# Shaping a Nanobody Against a MazF Family Protein

The target is a MazF family transcriptional regulator from Eubacteriales. The site centres on the helical stretch at its C-terminus, with nearby strand and loop residues.

Target sequence: MPERRDIYTAIIYYRGQSGASKLRPVVILNELENNIVTIAEITSVPPKKNPGFYDKFKEEIVNWEKCGLAEPSWVKCFKENTHNINIGRLHDKIGVMDSQDFENAVMNMYYNN

The binder is a 121-residue nanobody, starting as: EVQLVESGGGLVKPGGSLRLSCAASGFTISGYFMAWFRQAPGKEREFVSAIGSLGNTKYVDSVKGRFTISRDNAKNSLYLQMNSLRAEDTAVYYCAAISASLLPHMNIQYWGQGTLVTVSS

The two are predicted to dock like this:
Amino acid sequence: MPERRDIYTAIIYYRGQSGASKLRPVVILNELENNIVTIAEITSVPPKKNPGFYDKFKEEIVNWEKCGLAEPSWVKCFKENTHNINIGRLHDKIGVMDSQDFENAVMNMYYNN
Amino acid sequence: EVQLVESGGGLVKPGGSLRLSCAASGFTISGYFMAWFRQAPGKEREFVSAIGSLGNTKYVDSVKGRFTISRDNAKNSLYLQMNSLRAEDTAVYYCAAISASLLPHMNIQYWGQGTLVTVSS
Repeated sequence: MPERRDIYTAIIYYRGQSGASKLRPVVILNELENNIVTIAEITSVPPKKNPGFYDKFKEEIVNWEKCGLAEPSWVKCFKENTHNINIGRLHDKIGVMDSQDFENAVMNMYYNN
Repeated sequence: EVQLVESGGGLVKPGGSLRLSCAASGFTISGYFMAWFRQAPGKEREFVSAIGSLGNTKYVDSVKGRFTISRDNAKNSLYLQMNSLRAEDTAVYYCAAISASLLPHMNIQYWGQGTLVTVSS
């Protein structure tokens, strides 16, 4: 059973315009009823040197290597990069996000959205 | 009844300091992310600083190095030490509590009524 701070790979379908789906790392934000979890997407694309609007929503995962990520990574904290999905869409467990990194991401979600 | 009550606002000259307090009642802050927001006249409310349940902190860039957020769970209180105050810090400052167990789609949070900080020569 997936738990808060777990990192999985998952297929993400974007509403409306994307016919593409892609296996991506995600972090479990919360456990809901009926085998639903809230997740946030994780990216290895860093914030730009000249940041745009969305770059403030990229929260660094300081301990990315310890939690099993292959490269420096950020939580995408913008509201449209969080999803309620069935646990059947989760594939492999990668690891567990450090609690400080997790709280930083959650704080980003509250104060920037 | 849940309440957040801010205090410590006032009139201060540029370069001065103020310490804001937020006393919580009706709930225990230890399980909450605590935050300060501010709203200047004619502007939208903006984030100032937050402190997580593990003590990690966040600051908007304009206040980094000048403001320090802290919490005292035993006194059920949140604080904001504001140093090197500037005219642009003039605003009503609001205390906010967000449950650590409530995630991005939860809009339930407690707000205080605000305390006025005026920075003027």

Numbering runs sequentially along each chain, without an antibody scheme. Every structure and outcome here is computed, and none comes from an experiment.

At the start, the binder's CDR2 loop lies along the helix around target Glu103, with further contacts from CDR1, CDR3 and the framework. Each round makes replacements in the incumbent, the best design so far, and is judged against it.

## 1. Leu54→Arg

What happens if CDR2's Leu54 becomes arginine? The variant underperforms in silico and is dropped. Leucine rests against target Ser99 and Glu103, and its backbone hydrogen-bonds to Glu103. Arginine might seem a natural partner for that glutamate, but the variant cannot be placed reliably, so lost packing is only a possible explanation.

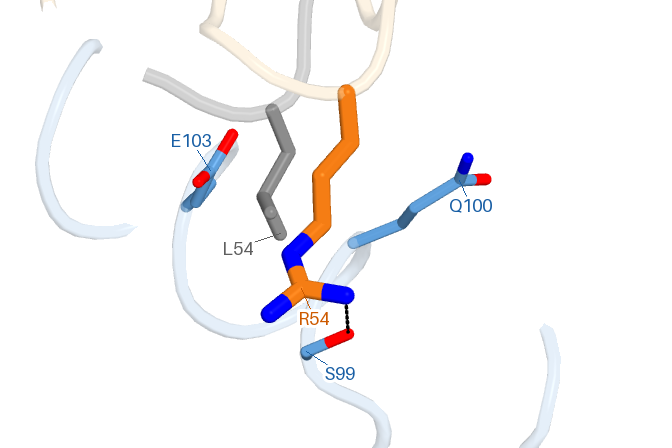
Leu54→Arg, with the old side chain in gray, the new one in orange, and target Ser99, Gln100 and Glu103 in blue. These views use one predicted model apiece and draw its polar contacts as dashes; some don't hold up in repeat predictions, and the text doesn't count them.

## 2. Leu54→Asn and His105→Thr

What about asparagine there, together with His105→Thr in CDR3? This is a predicted loss, and the starting design stays. No dependable binding geometry emerges. His105 has no stable target contact to lose, which casts suspicion on position 54, though the pair cannot settle it.

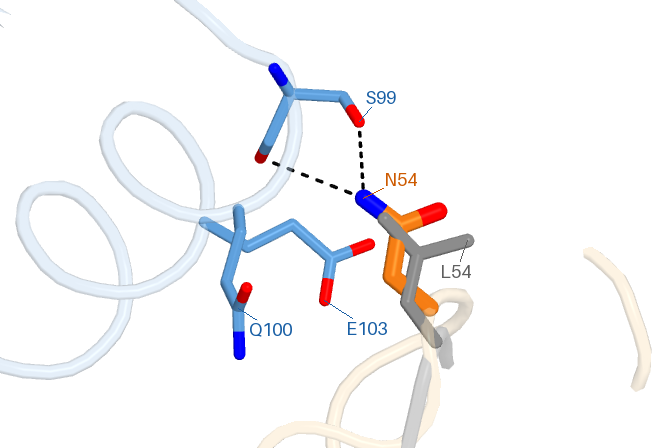
Leu54→Asn beside target Ser99, Gln100 and Glu103.

## 3. His105→Asn and Met106→Ser

Does it matter if CDR3 takes two smaller, polar residues, Asn105 and Ser106? The pair outperforms in silico and is carried forward. Position 105 still has no steady partner, and serine only grazes target Tyr110, as methionine does. Nearby, binder Leu103 gains packing against target Leu32, so the benefit may come indirectly, through the loop's shape.

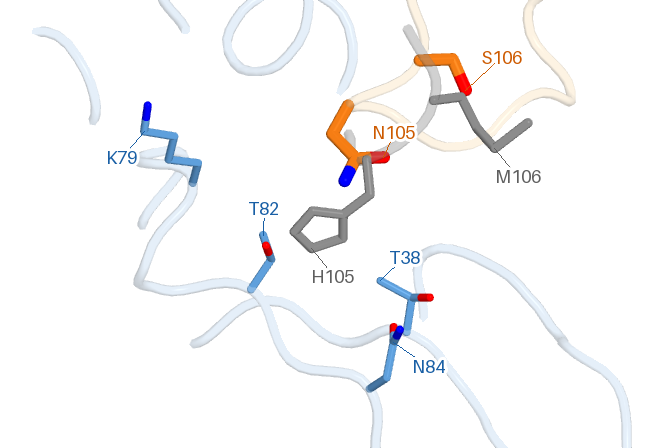
His105→Asn and Met106→Ser, with target Thr38, Lys79, Thr82 and Asn84.

## 4. Lys58→Asn

Can asparagine stand in for Lys58 in CDR2? The predicted loss is large, and lysine stays. Its charged tip forms a salt bridge with target Glu59, while its long chain lies against target Asn104, Met107 and Tyr111. The variant has no trustworthy modelled placement, but a short, neutral side chain probably cannot do both jobs.

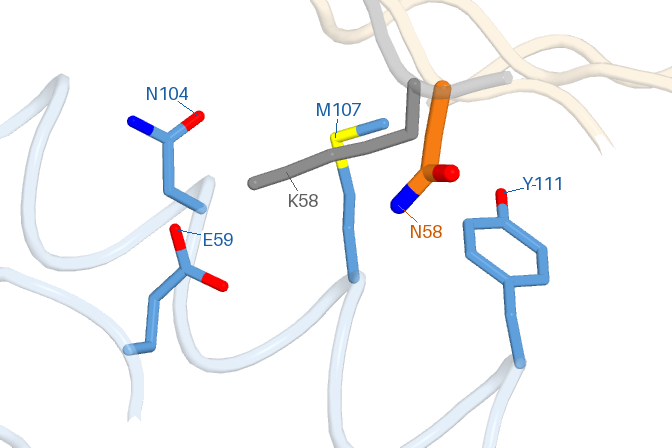
Lys58→Asn near target Glu59, Asn104, Met107 and Tyr111.

## 5. Leu103→Glu

How does CDR3 respond when Leu103 becomes a charged glutamate? The prediction is essentially unchanged, so the incumbent keeps leucine. Both residues lean on target Asn30 and Leu32, suggesting that glutamate's methylene groups supply enough of the same packing.

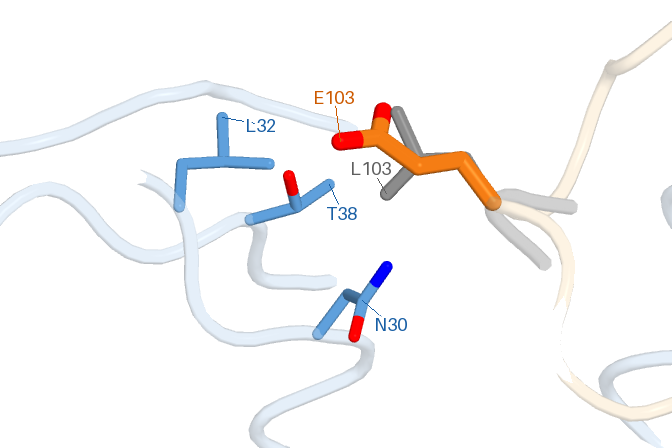
Leu103→Glu with target Asn30, Leu32 and Thr38.

## 6. Asn56→Gly and Pro104→Ser

What follows from glycine at CDR2's position 56 and serine at CDR3's position 104? The design underperforms in silico and is set aside. Binder Asn56 hydrogen-bonds to target Asn104 and the backbone of Gln100, while binder Pro104 sits against target Leu29 and Met109. Their replacements only skim the surface. The nanobody shifts, losing its Ala100 backbone bond to target Arg4 and its Leu103 contact with target Leu32. Either replacement could be responsible.

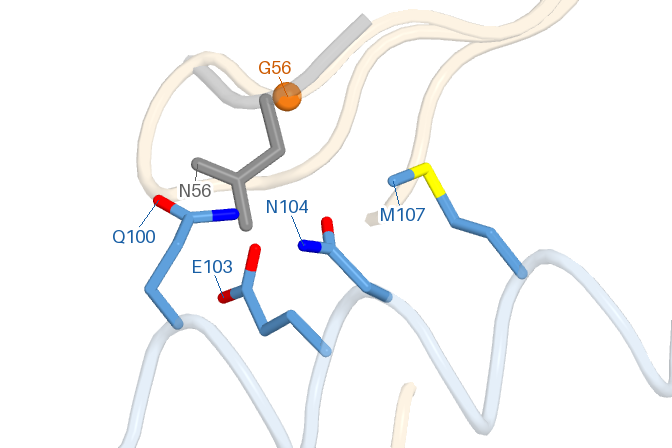
Asn56→Gly alongside target Gln100, Glu103, Asn104 and Met107.

## 7. Ser53→Val

Suppose CDR2's Ser53 becomes a nonpolar valine: what then? A large predicted gain makes this the incumbent. The side-chain hydrogen bond to target Glu103 disappears, while the backbone bond remains. Elsewhere, binder Ala35 and Phe37 now meet target Tyr111, and the Leu54 backbone bonds to target Gln100, although Asn56 loses its bond to target Asn104 and Lys58 leaves Tyr111. Branched valine may restrict the loop in a way that seats the whole binder better.

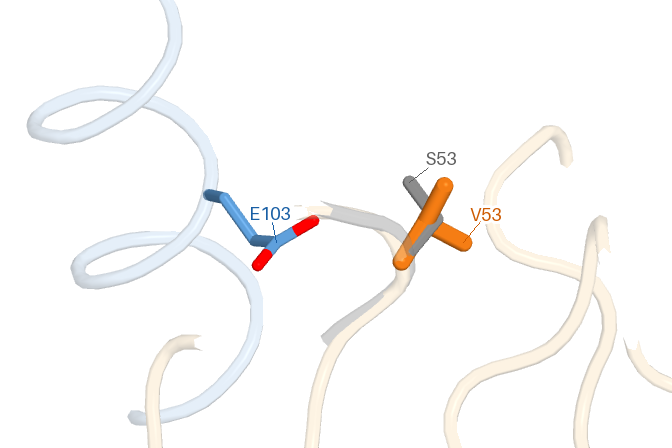
Ser53→Val next to target Glu103.

## 8. Gly52→Leu and Gly55→His

What if CDR2's glycines at 52 and 55 become leucine and histidine? The variant underperforms badly in silico, and both glycines stay. Leu52 presses on target Glu103 and Met107, which glycine only brushes, while His55 trades a faint touch on Glu103 for no lasting contact. The binder moves, making some new contacts but parting Phe33 from target Tyr110, and Ala35 and Phe37 from target Tyr111. Added bulk or lost backbone freedom may be the cause.

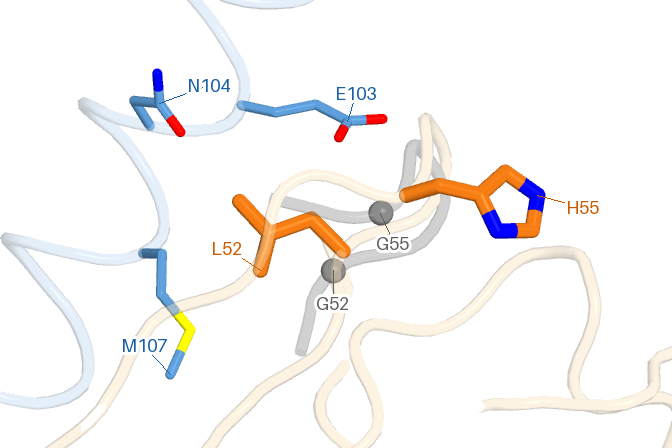
Gly52→Leu and Gly55→His by target Glu103, Asn104 and Met107.

## 9. Pro104→Gly

How does glycine fare in place of CDR3's Pro104? It brings a large predicted loss, so proline remains. Packing against target Leu29 and Met109 gives way to a glancing contact with Asn30. Binder Leu103 also loses target Leu32, and Lys58 loses target Asn108. Proline's ring probably both covers a hydrophobic patch and stiffens the loop.

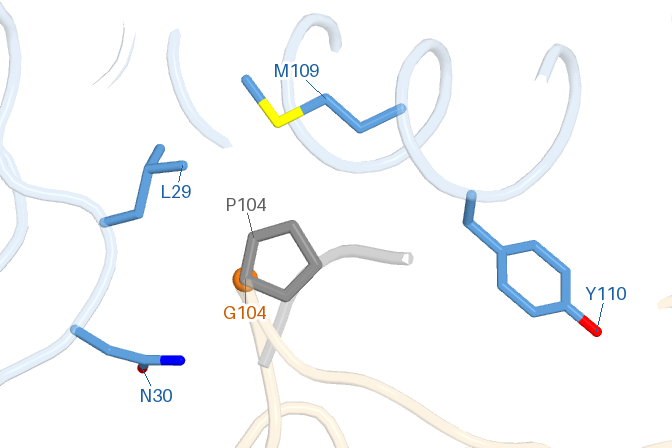
Pro104→Gly with target Leu29, Asn30, Met109 and Tyr110.

## 10. Met34→Leu, Ile98→Arg and Leu102→Thr

Where does Leu34 in CDR1, combined with Arg98 and Thr102 in CDR3, leave the design? It outperforms the incumbent in silico, and all three are kept. Position 34 still hardly reaches target Tyr111, and arginine lies against target Tyr110 as isoleucine does. Threonine retains position 102's backbone bond to Tyr110 and adds a hydrogen bond through its hydroxyl. That is a plausible contribution, but no replacement is tested alone.

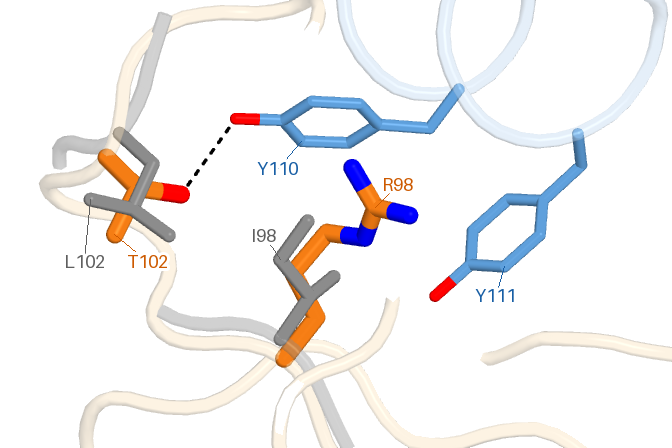
Leu102→Thr and Ile98→Arg beside target Tyr110 and Tyr111.

## 11. Asn56→Ser

Is serine a match for Asn56 in CDR2? The result is a predicted loss, and asparagine stays. Asparagine hydrogen-bonds to target Gln100, including its backbone, and to Glu103, while resting on Asn104. Serine bonds to each of these residues, and binder Gly55 gains a backbone bond to Glu103. However, the bond to Gln100's backbone goes, as does binder Lys58's bond to Asn104. The particular geometry of this network may matter, though the contacts alone do not clearly explain the loss.

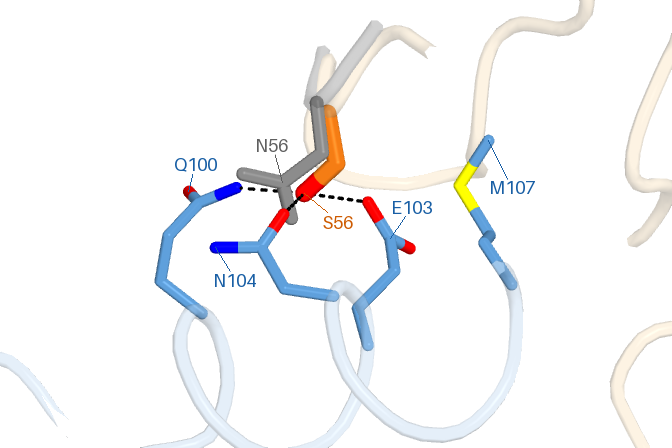
Asn56→Ser among target Gln100, Glu103, Asn104 and Met107.

## 12. Leu103→Phe

What does phenylalanine do in place of CDR3's Leu103? The designs come out about level in silico, and leucine is retained. Leucine contacts target Asn30 and Leu32, whereas the ring lies against Leu29, Val106, Met109 and Tyr110. The binder backbone keeps its bond to Tyr110 and adds one to Asn30. Broader contact evidently need not improve predicted binding.

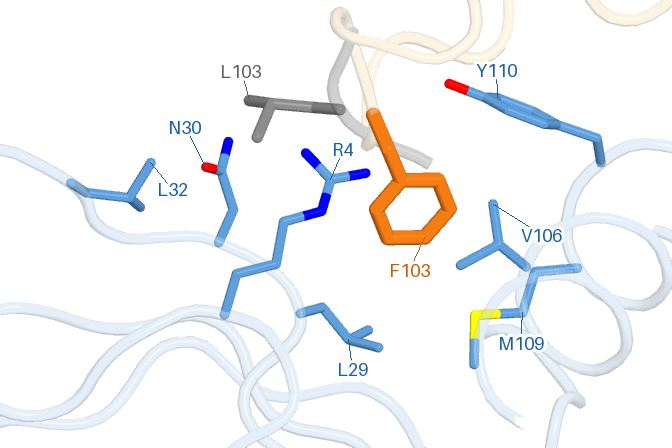
Leu103→Phe with target Leu29, Asn30, Leu32, Val106, Met109 and Tyr110.

## 13. Leu54→Asn

And Leu54→Asn by itself, in the present incumbent? It underperforms in silico and is not adopted. Leucine spreads across target Ser99, Gln100 and Glu103. Asparagine adds hydrogen bonds to Glu103 and the Ser99 backbone, but packs only against Glu103 and loses the backbone bond to Gln100. Polar groups must shed water to bond, so nonpolar coverage may be worth more here, which also fits the arginine result.

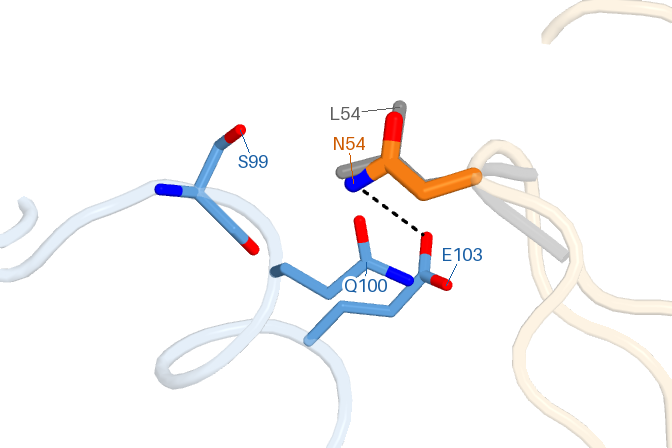
Leu54→Asn shown with target Ser99, Gln100 and Glu103.

## 14. Ala35→Tyr and Pro104→Val

What comes of tyrosine at CDR1's position 35 with valine at CDR3's position 104? A predicted loss leaves the incumbent in place. Tyrosine extends alanine's contact with target Tyr111 to Tyr110, but binder Phe37 and Ala50 lose Tyr111. Valine exchanges proline's contact with target Met109 for Leu29, Asn30 and Val106, with a backbone bond to Asn30. Crowding around Tyr111 or a looser CDR3 could each explain the outcome.

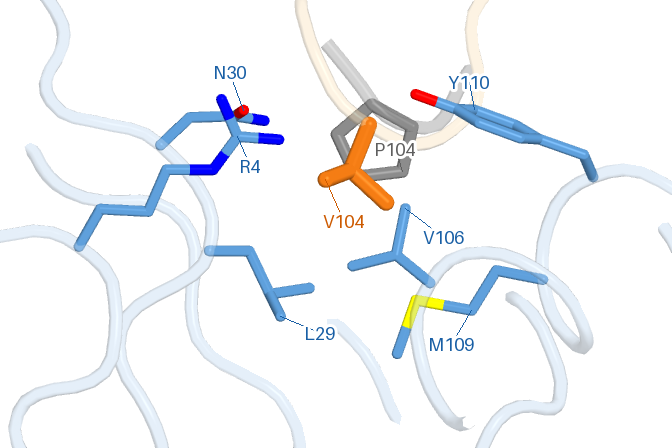
Pro104→Val near target Leu29, Asn30, Val106 and Met109.

## 15. Phe33→Met, Asn56→Lys and Thr102→Gln

How about one replacement in each CDR, giving Met33, Lys56 and Gln102? The predicted loss is severe, and none is kept. In the incumbent, Phe33 spans target Glu103, Val106, Met107, Tyr110 and Tyr111; Asn56 bonds to target Gln100 and Glu103; and Thr102 bonds to Tyr110. With no reliable structure for the variant, the damage cannot be apportioned.

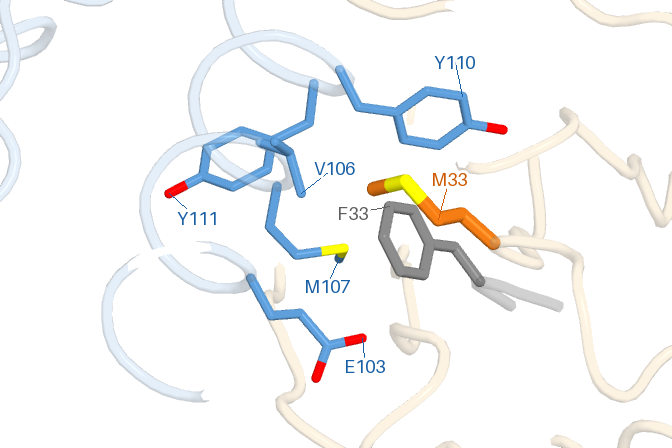
Phe33→Met with target Glu103, Val106, Met107, Tyr110 and Tyr111.

## 16. Val53→Leu, Ala100→Phe and Ser101→Asp

Which way does Leu53 in CDR2, with Phe100 and Asp101 in CDR3, move the design? It roughly ties in silico, so the incumbent stands. Position 53 keeps its backbone bond to target Glu103. Phe100 packs against target Arg4 in place of alanine's backbone bond, while Asp101 makes such a bond where serine scarcely touches. Binder Lys58 loses its bond to target Asn104. These changes may offset one another.

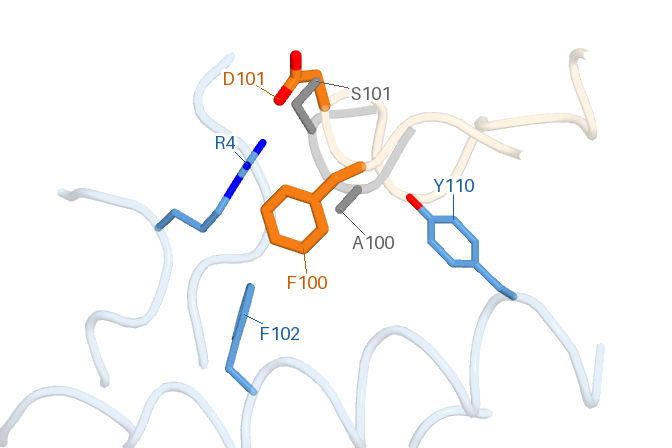
Ala100→Phe and Ser101→Asp beside target Arg4, Phe102 and Tyr110.

## What the target asks of a binder

The best design is the incumbent from round 10, which far outperforms the start in silico and has a confidently predicted interface. It carries Met34→Leu, Ser53→Val, Ile98→Arg, Leu102→Thr, His105→Asn and Met106→Ser.

Final sequence: EVQLVESGGGLVKPGGSLRLSCAASGFTISGYFLAWFRQAPGKEREFVSAIGVLGNTKYVDSVKGRFTISRDNAKNSLYLQMNSLRAEDTAVYYCAARSASTLPNSNIQYWGQGTLVTVSS

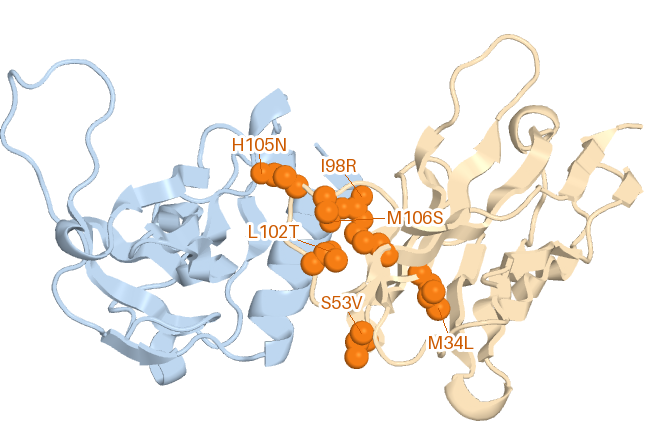
The final complex, with the target in pale blue, the binder in pale orange, and side chains that differ from the start as orange spheres.

Along the target's helix, the predictions favor a CDR2 with nonpolar Val53 and Leu54, whose backbones bond to target Glu103, an amide at position 56, and a long, positive Lys58 reaching target Glu59. Binder Phe33 covers the helix and joins Ala35, Phe37, Phe47 and Ala50 in a hydrophobic cradle for target Tyr111. Binder Arg98 and Thr102 engage target Tyr110, though their separate worth is untested. In CDR3, rigid Pro104 is favored against target Met109, whereas binder position 103 accepts leucine, glutamate or phenylalanine.

The predictions argue against making binder position 54 polar, shortening 56 or 58, or removing the proline. On the evidence of combined replacements, they also discourage bulk at 35, 52 and 55. They tend to favor preserving the fit of the whole interface over adding contacts at any single position.